# Reading a minibinder's interface with a polyketide cyclase

The target, a polyketide cyclase from Vitiosangium sp.: MSFQTCPTDIFEASAEHIWELLTTPRLYEEWVDARLLNGPERPLVAGDRLILGAGPGHRLKVVFDVLRLVPKEEVVLDVRLPFGVANHEVLRITPLGPRRCRVTYN

The starting design, a 63-residue minibinder: MKKITFKGKRILNAIIYFLYNLYKKSGGKFSKKDVKEILKFLEKIAKETGVTNFEFDPDEVLN

Modelled complex:
Amino acid sequence: MSFQTCPTDIFEASAEHIWELLTTPRLYEEWVDARLLNGPERPLVAGDRLILGAGPGHRLKVVFDVLRLVPKEEVVLDVRLPFGVANHEVLRITPLGPRRCRVTYN
Amino acid sequence: MKKITFKGKRILNAIIYFLYNLYKKSGGKFSKKDVKEILKFLEKIAKETGVTNFEFDPDEVLN
């Protein structure tokens, strides 16, 4: 019997801090290896779009569309990579303590 | 600010560099053989990481 597992990160950071990283356009440069090319100058809401420059020299455009936000719990993104590749990401945040949380990717 | 590294970032970056390197090797235009290589790579990523919700539209790269 085999089980498929979702990728998971455990952070020594609060769920609120992780939420801030996922919903603040400028901070995407901290957790995506990319440069922010276009995005709101405020926290994200559903319907927003980020355009990032990624890859060698940050020359390749990656588009993040924010589909759904559940405060401090869930971020749903459609990510459009170059060359016709796309990824639907559901990031879920689970508090494990005041300064510790889990993020799952599915 | 503390260094936070998401596994999703690593996976995204790996795909971007794979696609770029293949595009460069192909001389700037993907062939049908290259499209098959992209599909194999995405299947490998899905098996290795559990991330299974990638889509690929070869018409965007063959046209």

The binder's N-terminal loop lay against a hydrophobic pocket lined by the target's F11, I18, L21, L22 and W31. Its first helix ran past the target's L81, F83 and V85, while a short binder strand paired with the target's backbone around A86. Every structure and outcome here was computed, and none came from the bench.

Each design was compared with the reference, meaning the best design up to that point, and its mutations were kept only if it improved on that reference.

## The target's F83 loop and its flanking strands

Swapping in F30->Q gave a weaker predicted binder. F30, in a binder loop, had packed against the target's F83, and the variant could not be placed on the target reliably. A polar amide was probably a poor substitute for a ring beside that phenylalanine.

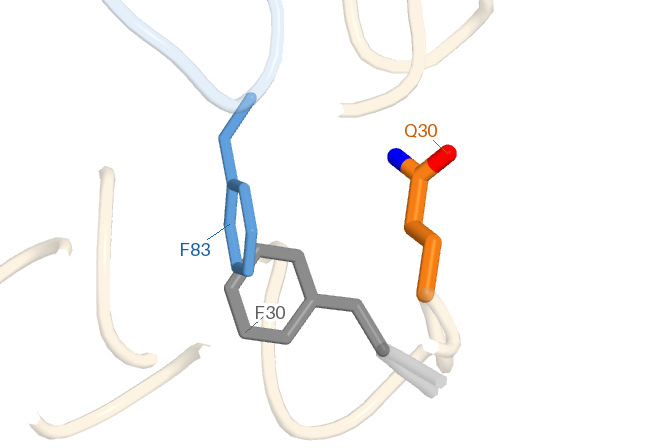
F30->Q beside the target's F83, with the old side chain in gray, the new one in orange and target residues in blue. In every panel, a dashed line is a polar contact in that particular model; the text follows the consensus of the predictions, so the two can differ.

For V61->I, the computed verdict was an equivalent binder. In the binder's last helix, both valine and isoleucine touched the target's F83, so the extra carbon seemed to add little. Valine stayed.

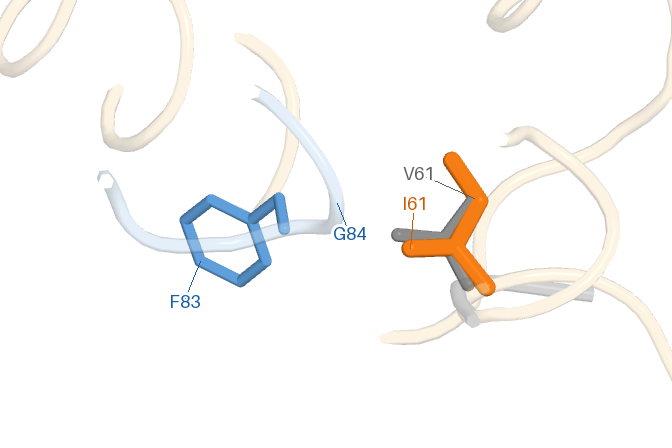
V61->I with the target's F83 and G84.

As far as predicted binding went, L19->F with N53->V was severely detrimental. The binder's L19 had rested on the target's F83 and V85, and its N53 had hydrogen-bonded with the target's N87 and H88. No dependable binding mode emerged. The ring may have crowded its neighbors, and valine cannot form side-chain hydrogen bonds, but the two effects were not separable.

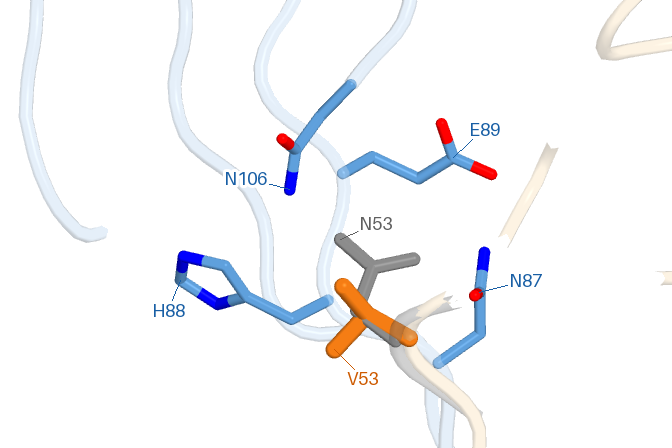
N53->V with the target's N87, H88, E89 and N106.

## The N-terminal loop and first helix

With F6->A and L19->I, the binder was predicted to hold the target far less tightly. Its F6 had filled the pocket among the target's F11, I18, L21, L22, W31 and Y105, which alanine is too small to do. Isoleucine also changed the shape facing the target's F83 and V85. Either could have contributed, and the variant's placement was uncertain.

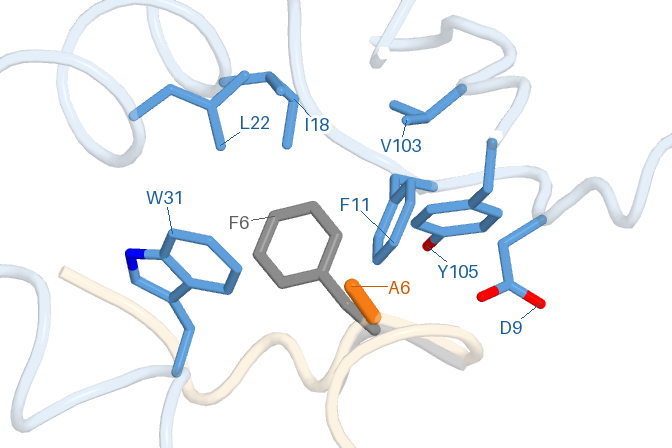
F6->A among the target's D9, F11, I18, L22, W31, V103 and Y105.

The expected affinity of the I15->F, T52->S variant decreased. I15, on the first helix, had packed against the target's L81, whereas the loop residue T52 only grazed the target's Q4. A ring may have been too bulky beside L81, though without a trustworthy complex or a single mutant this remained a guess.

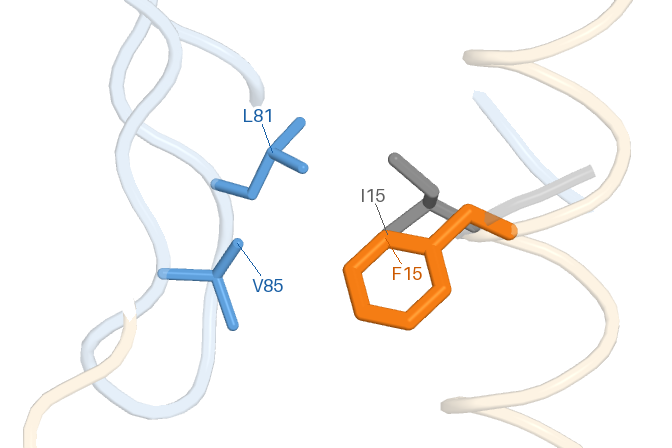
I15->F with the target's L81 and V85.

Introducing I4->Y produced a stronger predicted binder. Isoleucine had touched the target's F11, I18 and L21. Tyrosine kept F11 and L21, reached the target's A13 and H17, and hydrogen-bonded to that histidine, while the binder's I11 gained contact with the target's P7. A ring with a polar tip seemed to suit this partly polar pocket rim. This design became the reference.

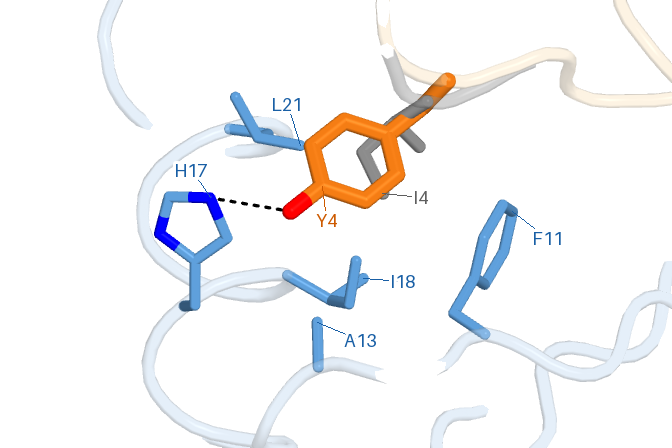
I4->Y with the target's F11, A13, H17, I18 and L21.

The verdict on Y23->F was an equivalent binder in the model. Either ring on the first helix packed against the target's F83, suggesting that the hydroxyl mattered little. Tyrosine was retained.

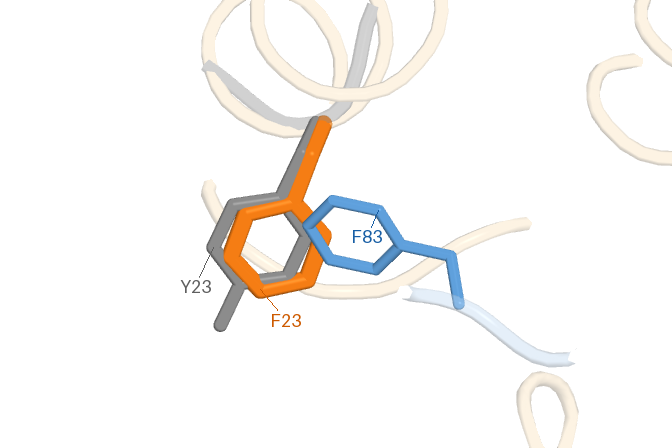
Y23->F beside the target's F83.

## The target's P56 loop and the paired strands

For predicted binding, Y17->N with F56->Y was very harmful. The binder's Y17 had covered the target's G55 and P56, and its F56, on the short strand, had lain over the target's G84 and V85. The variant found no convincing position. Losing the ring against proline may have hurt, as may pushing a hydroxyl into a nonpolar contact.

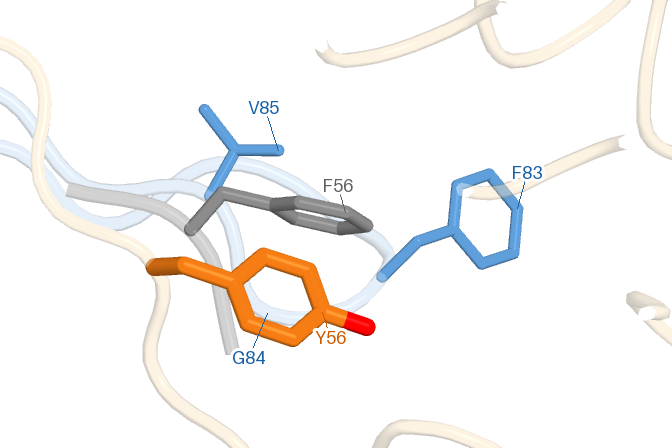
F56->Y with the target's F83, G84 and V85.

With Y17->Q and V61->R, the modelled binder appeared to bind less tightly. Neither new residue kept a steady contact, whereas the old ones had met the target's G55 and P56, and its F83, respectively. The binder's L62 moved onto F83, but its K7 lost a backbone hydrogen bond to the target's Y105, and its I11 and L12 lost packing. Flexible polar side chains probably suited these nonpolar surfaces poorly.

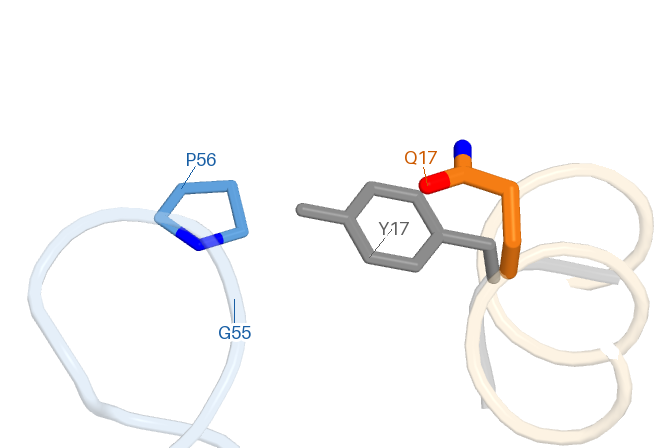
Y17->Q with the target's G55 and P56.

Computed affinity fell sharply for F56->E with E60->D, and no reliable complex formed. The first mutation put a charge where a ring had covered the target's G84 and V85. The second shortened a side chain in the last helix that had formed a salt bridge with the target's R80. Both were plausible causes.

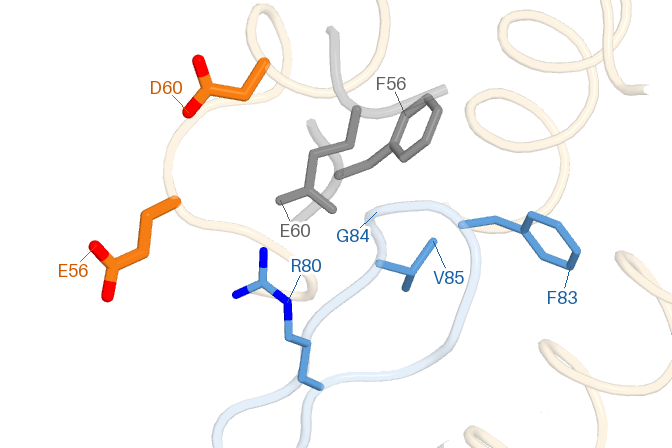
F56->E and E60->D, laid onto the earlier design's pose, with the target's R80, F83, G84 and V85.

## Around the target's P7, W31 and Y105

Swapping in N13->Q and V51->I left the binder stronger in the prediction. On the first helix, N13 had hardly reached the target's D33, but the longer glutamine hydrogen-bonded to its backbone. Loop position 51 packed against the target's P7 before and after, and the binder's K9 lost touch with the target's V32. The new hydrogen bond was a plausible source of the gain, though it was not isolated. Both mutations entered the reference.

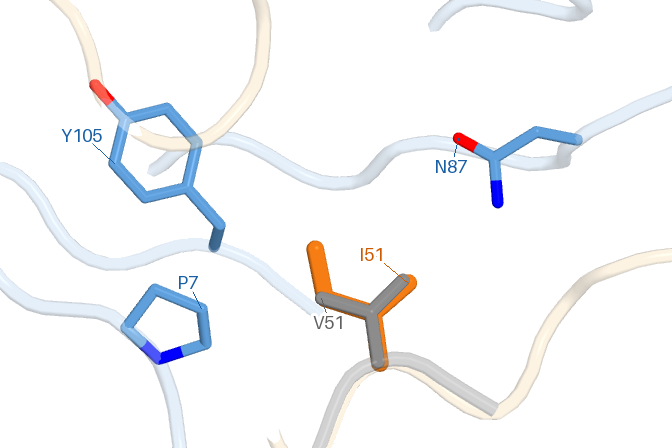
V51->I with the target's P7, N87 and Y105.

For K9->L with E55->V, the predicted verdict was an improved binder. K9, on the first helix, had touched the target's W31 and F64 and formed a salt bridge with its E89. Leucine gave up that bridge and packed against W31 and V32, while the binder's L12 picked up F64 and a few other contacts lapsed. Position 55 kept its backbone pairing with the target's A86. Leucine may have suited the hydrophobic surroundings, and valine generally favors strands. Both were carried forward.

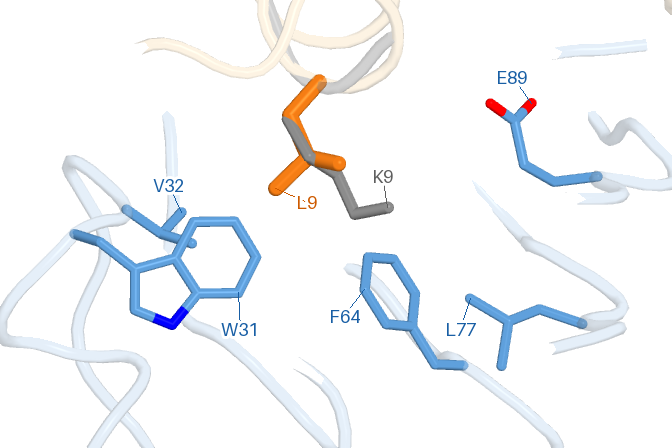
K9->L with the target's W31, V32, F64, L77 and E89.

As far as modelled binding went, G8->L was neutral. Glycine on the first helix had scarcely met the target's E89 and Y105. Leucine packed against both, but the binder's I11 lost the target's P7, perhaps cancelling the benefit. Glycine remained.

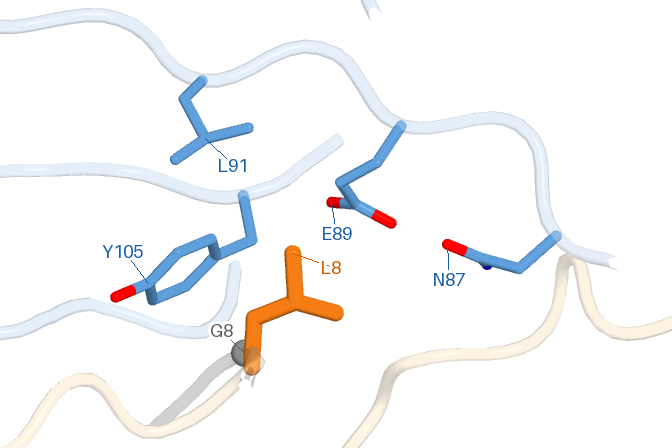
G8->L with the target's N87, E89, L91 and Y105.

With A46->F and T49->V, the binder was expected to bind much less tightly. Both sat in the second helix, A46 just brushing the target's Q4 and T49 its T5, C6 and P7. The variant could not be positioned with confidence, and such faint contacts did not explain so large a loss.

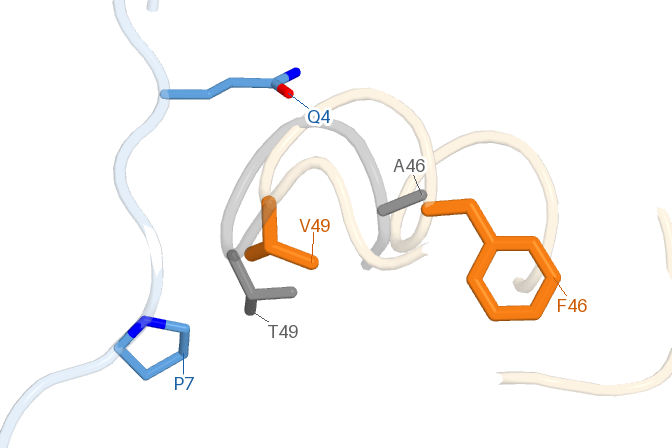
A46->F and T49->V, laid onto the earlier design's pose, with the target's Q4 and P7.

## The pocket beside the target's W31

The predicted affinity of the T5->S, L9->F variant increased. Loop position 5 only skimmed the target's D9 and F11 with either residue. At position 9, leucine had touched the target's W31 and V32, whereas phenylalanine reached among its L22, W31, F64, L91 and Y105. The binder's M1 lost the target's E30, but its K2 gained W31 and a hydrogen bond to the backbone of the target's E29. Fuller pocket packing was the likelier explanation, although the mutations were not tested apart. This became the reference.

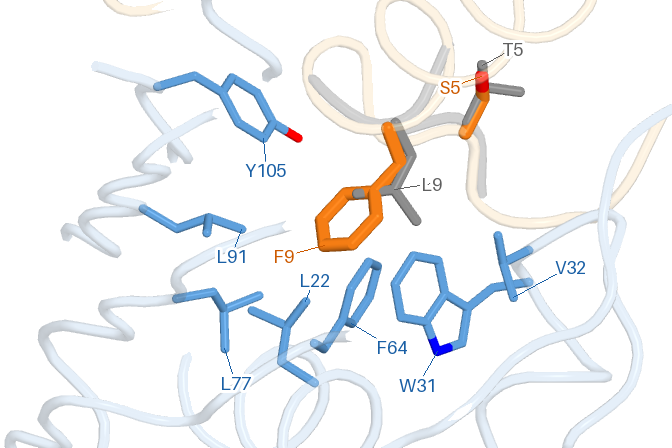
L9->F and T5->S with the target's L22, W31, V32, F64, L77, L91 and Y105.

Introducing F6->M and T49->Q gave a weaker predicted binder. Methionine retained most of the ring's pocket contacts, trading the target's L21 for Y105, and the binder's K7 lost its backbone hydrogen bond to Y105. Position 49 remained peripheral. A flexible chain may have filled the pocket less well than a flat ring, though Q49 could also have contributed.

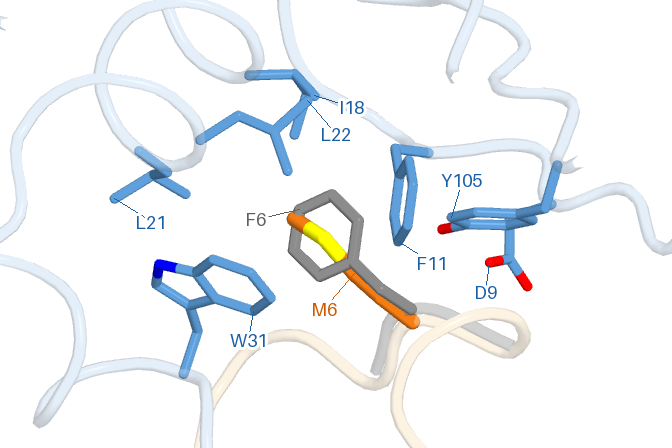
F6->M with the target's D9, F11, I18, L21, L22, W31 and Y105.

The computed verdict on F6->L with F30->S was a greatly impaired binder. Leucine kept the target's F11 and W31 and gained Y105, but lost I18, L21 and L22. Serine still touched the target's F83, with less surface to offer. The binder's I16 and L19 gained contacts, while its K7, F9 and I11 lost some. Shrinking both aromatic residues probably loosened the fit.

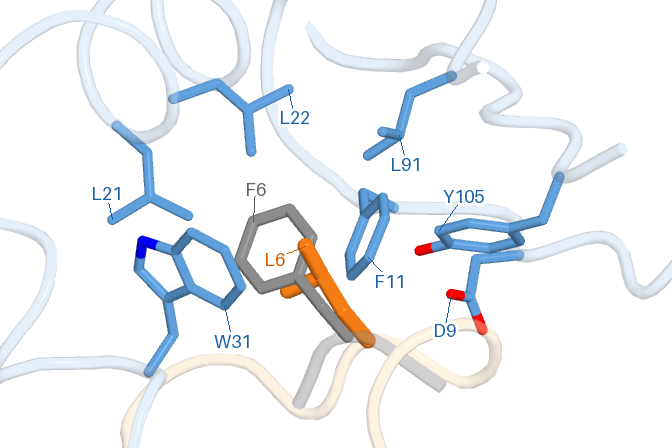
F6->L with the target's D9, F11, L21, L22, W31, L91 and Y105.

## What this target wants

The best design carried I4->Y, T5->S, K9->F (by way of leucine), N13->Q, V51->I and E55->V. It was predicted to bind far better than the start, with a confidently modelled interface.

Its sequence: MKKYSFKGFRILQAIIYFLYNLYKKSGGKFSKKDVKEILKFLEKIAKETGITNFVFDPDEVLN

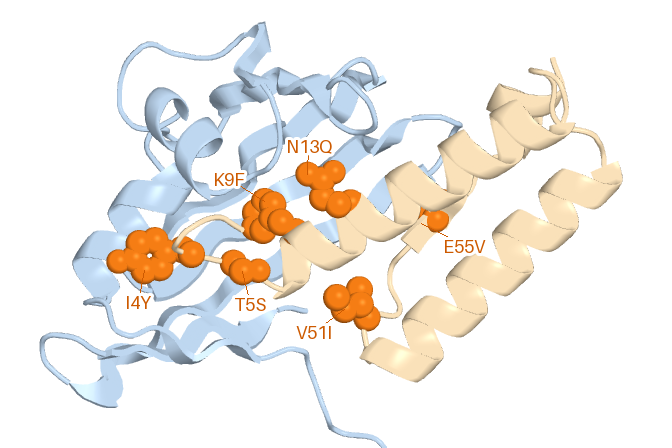
The final complex, with the target in pale blue, the binder in pale orange and side chains that differ from the start as orange spheres.

The predictions favored aromatic residues in and around the target's W31 pocket: phenylalanine at binder positions 6 and 9, and tyrosine at 4, where it could reach the target's H17. Around the target's L81, F83 and V85, they favored nonpolar packing from the binder's I15, L19, F30 and F56, with either tested ring at 23 and valine or isoleucine at 61. The binder's Y17 covered the target's P56.

Polar anchors in the favored design included the binder's Q13 to the target's D33 backbone, N53 to H88, E60 to R80, and the backbone pairing of binder residues 55 and 57.

The predictions argued against replacing F6, putting polar or charged residues at 17, 30, 56 or 61, and adding bulk at 15, 19 or 46. Apart from F30->Q, those warnings came from paired mutations, so each individual position remained less certain.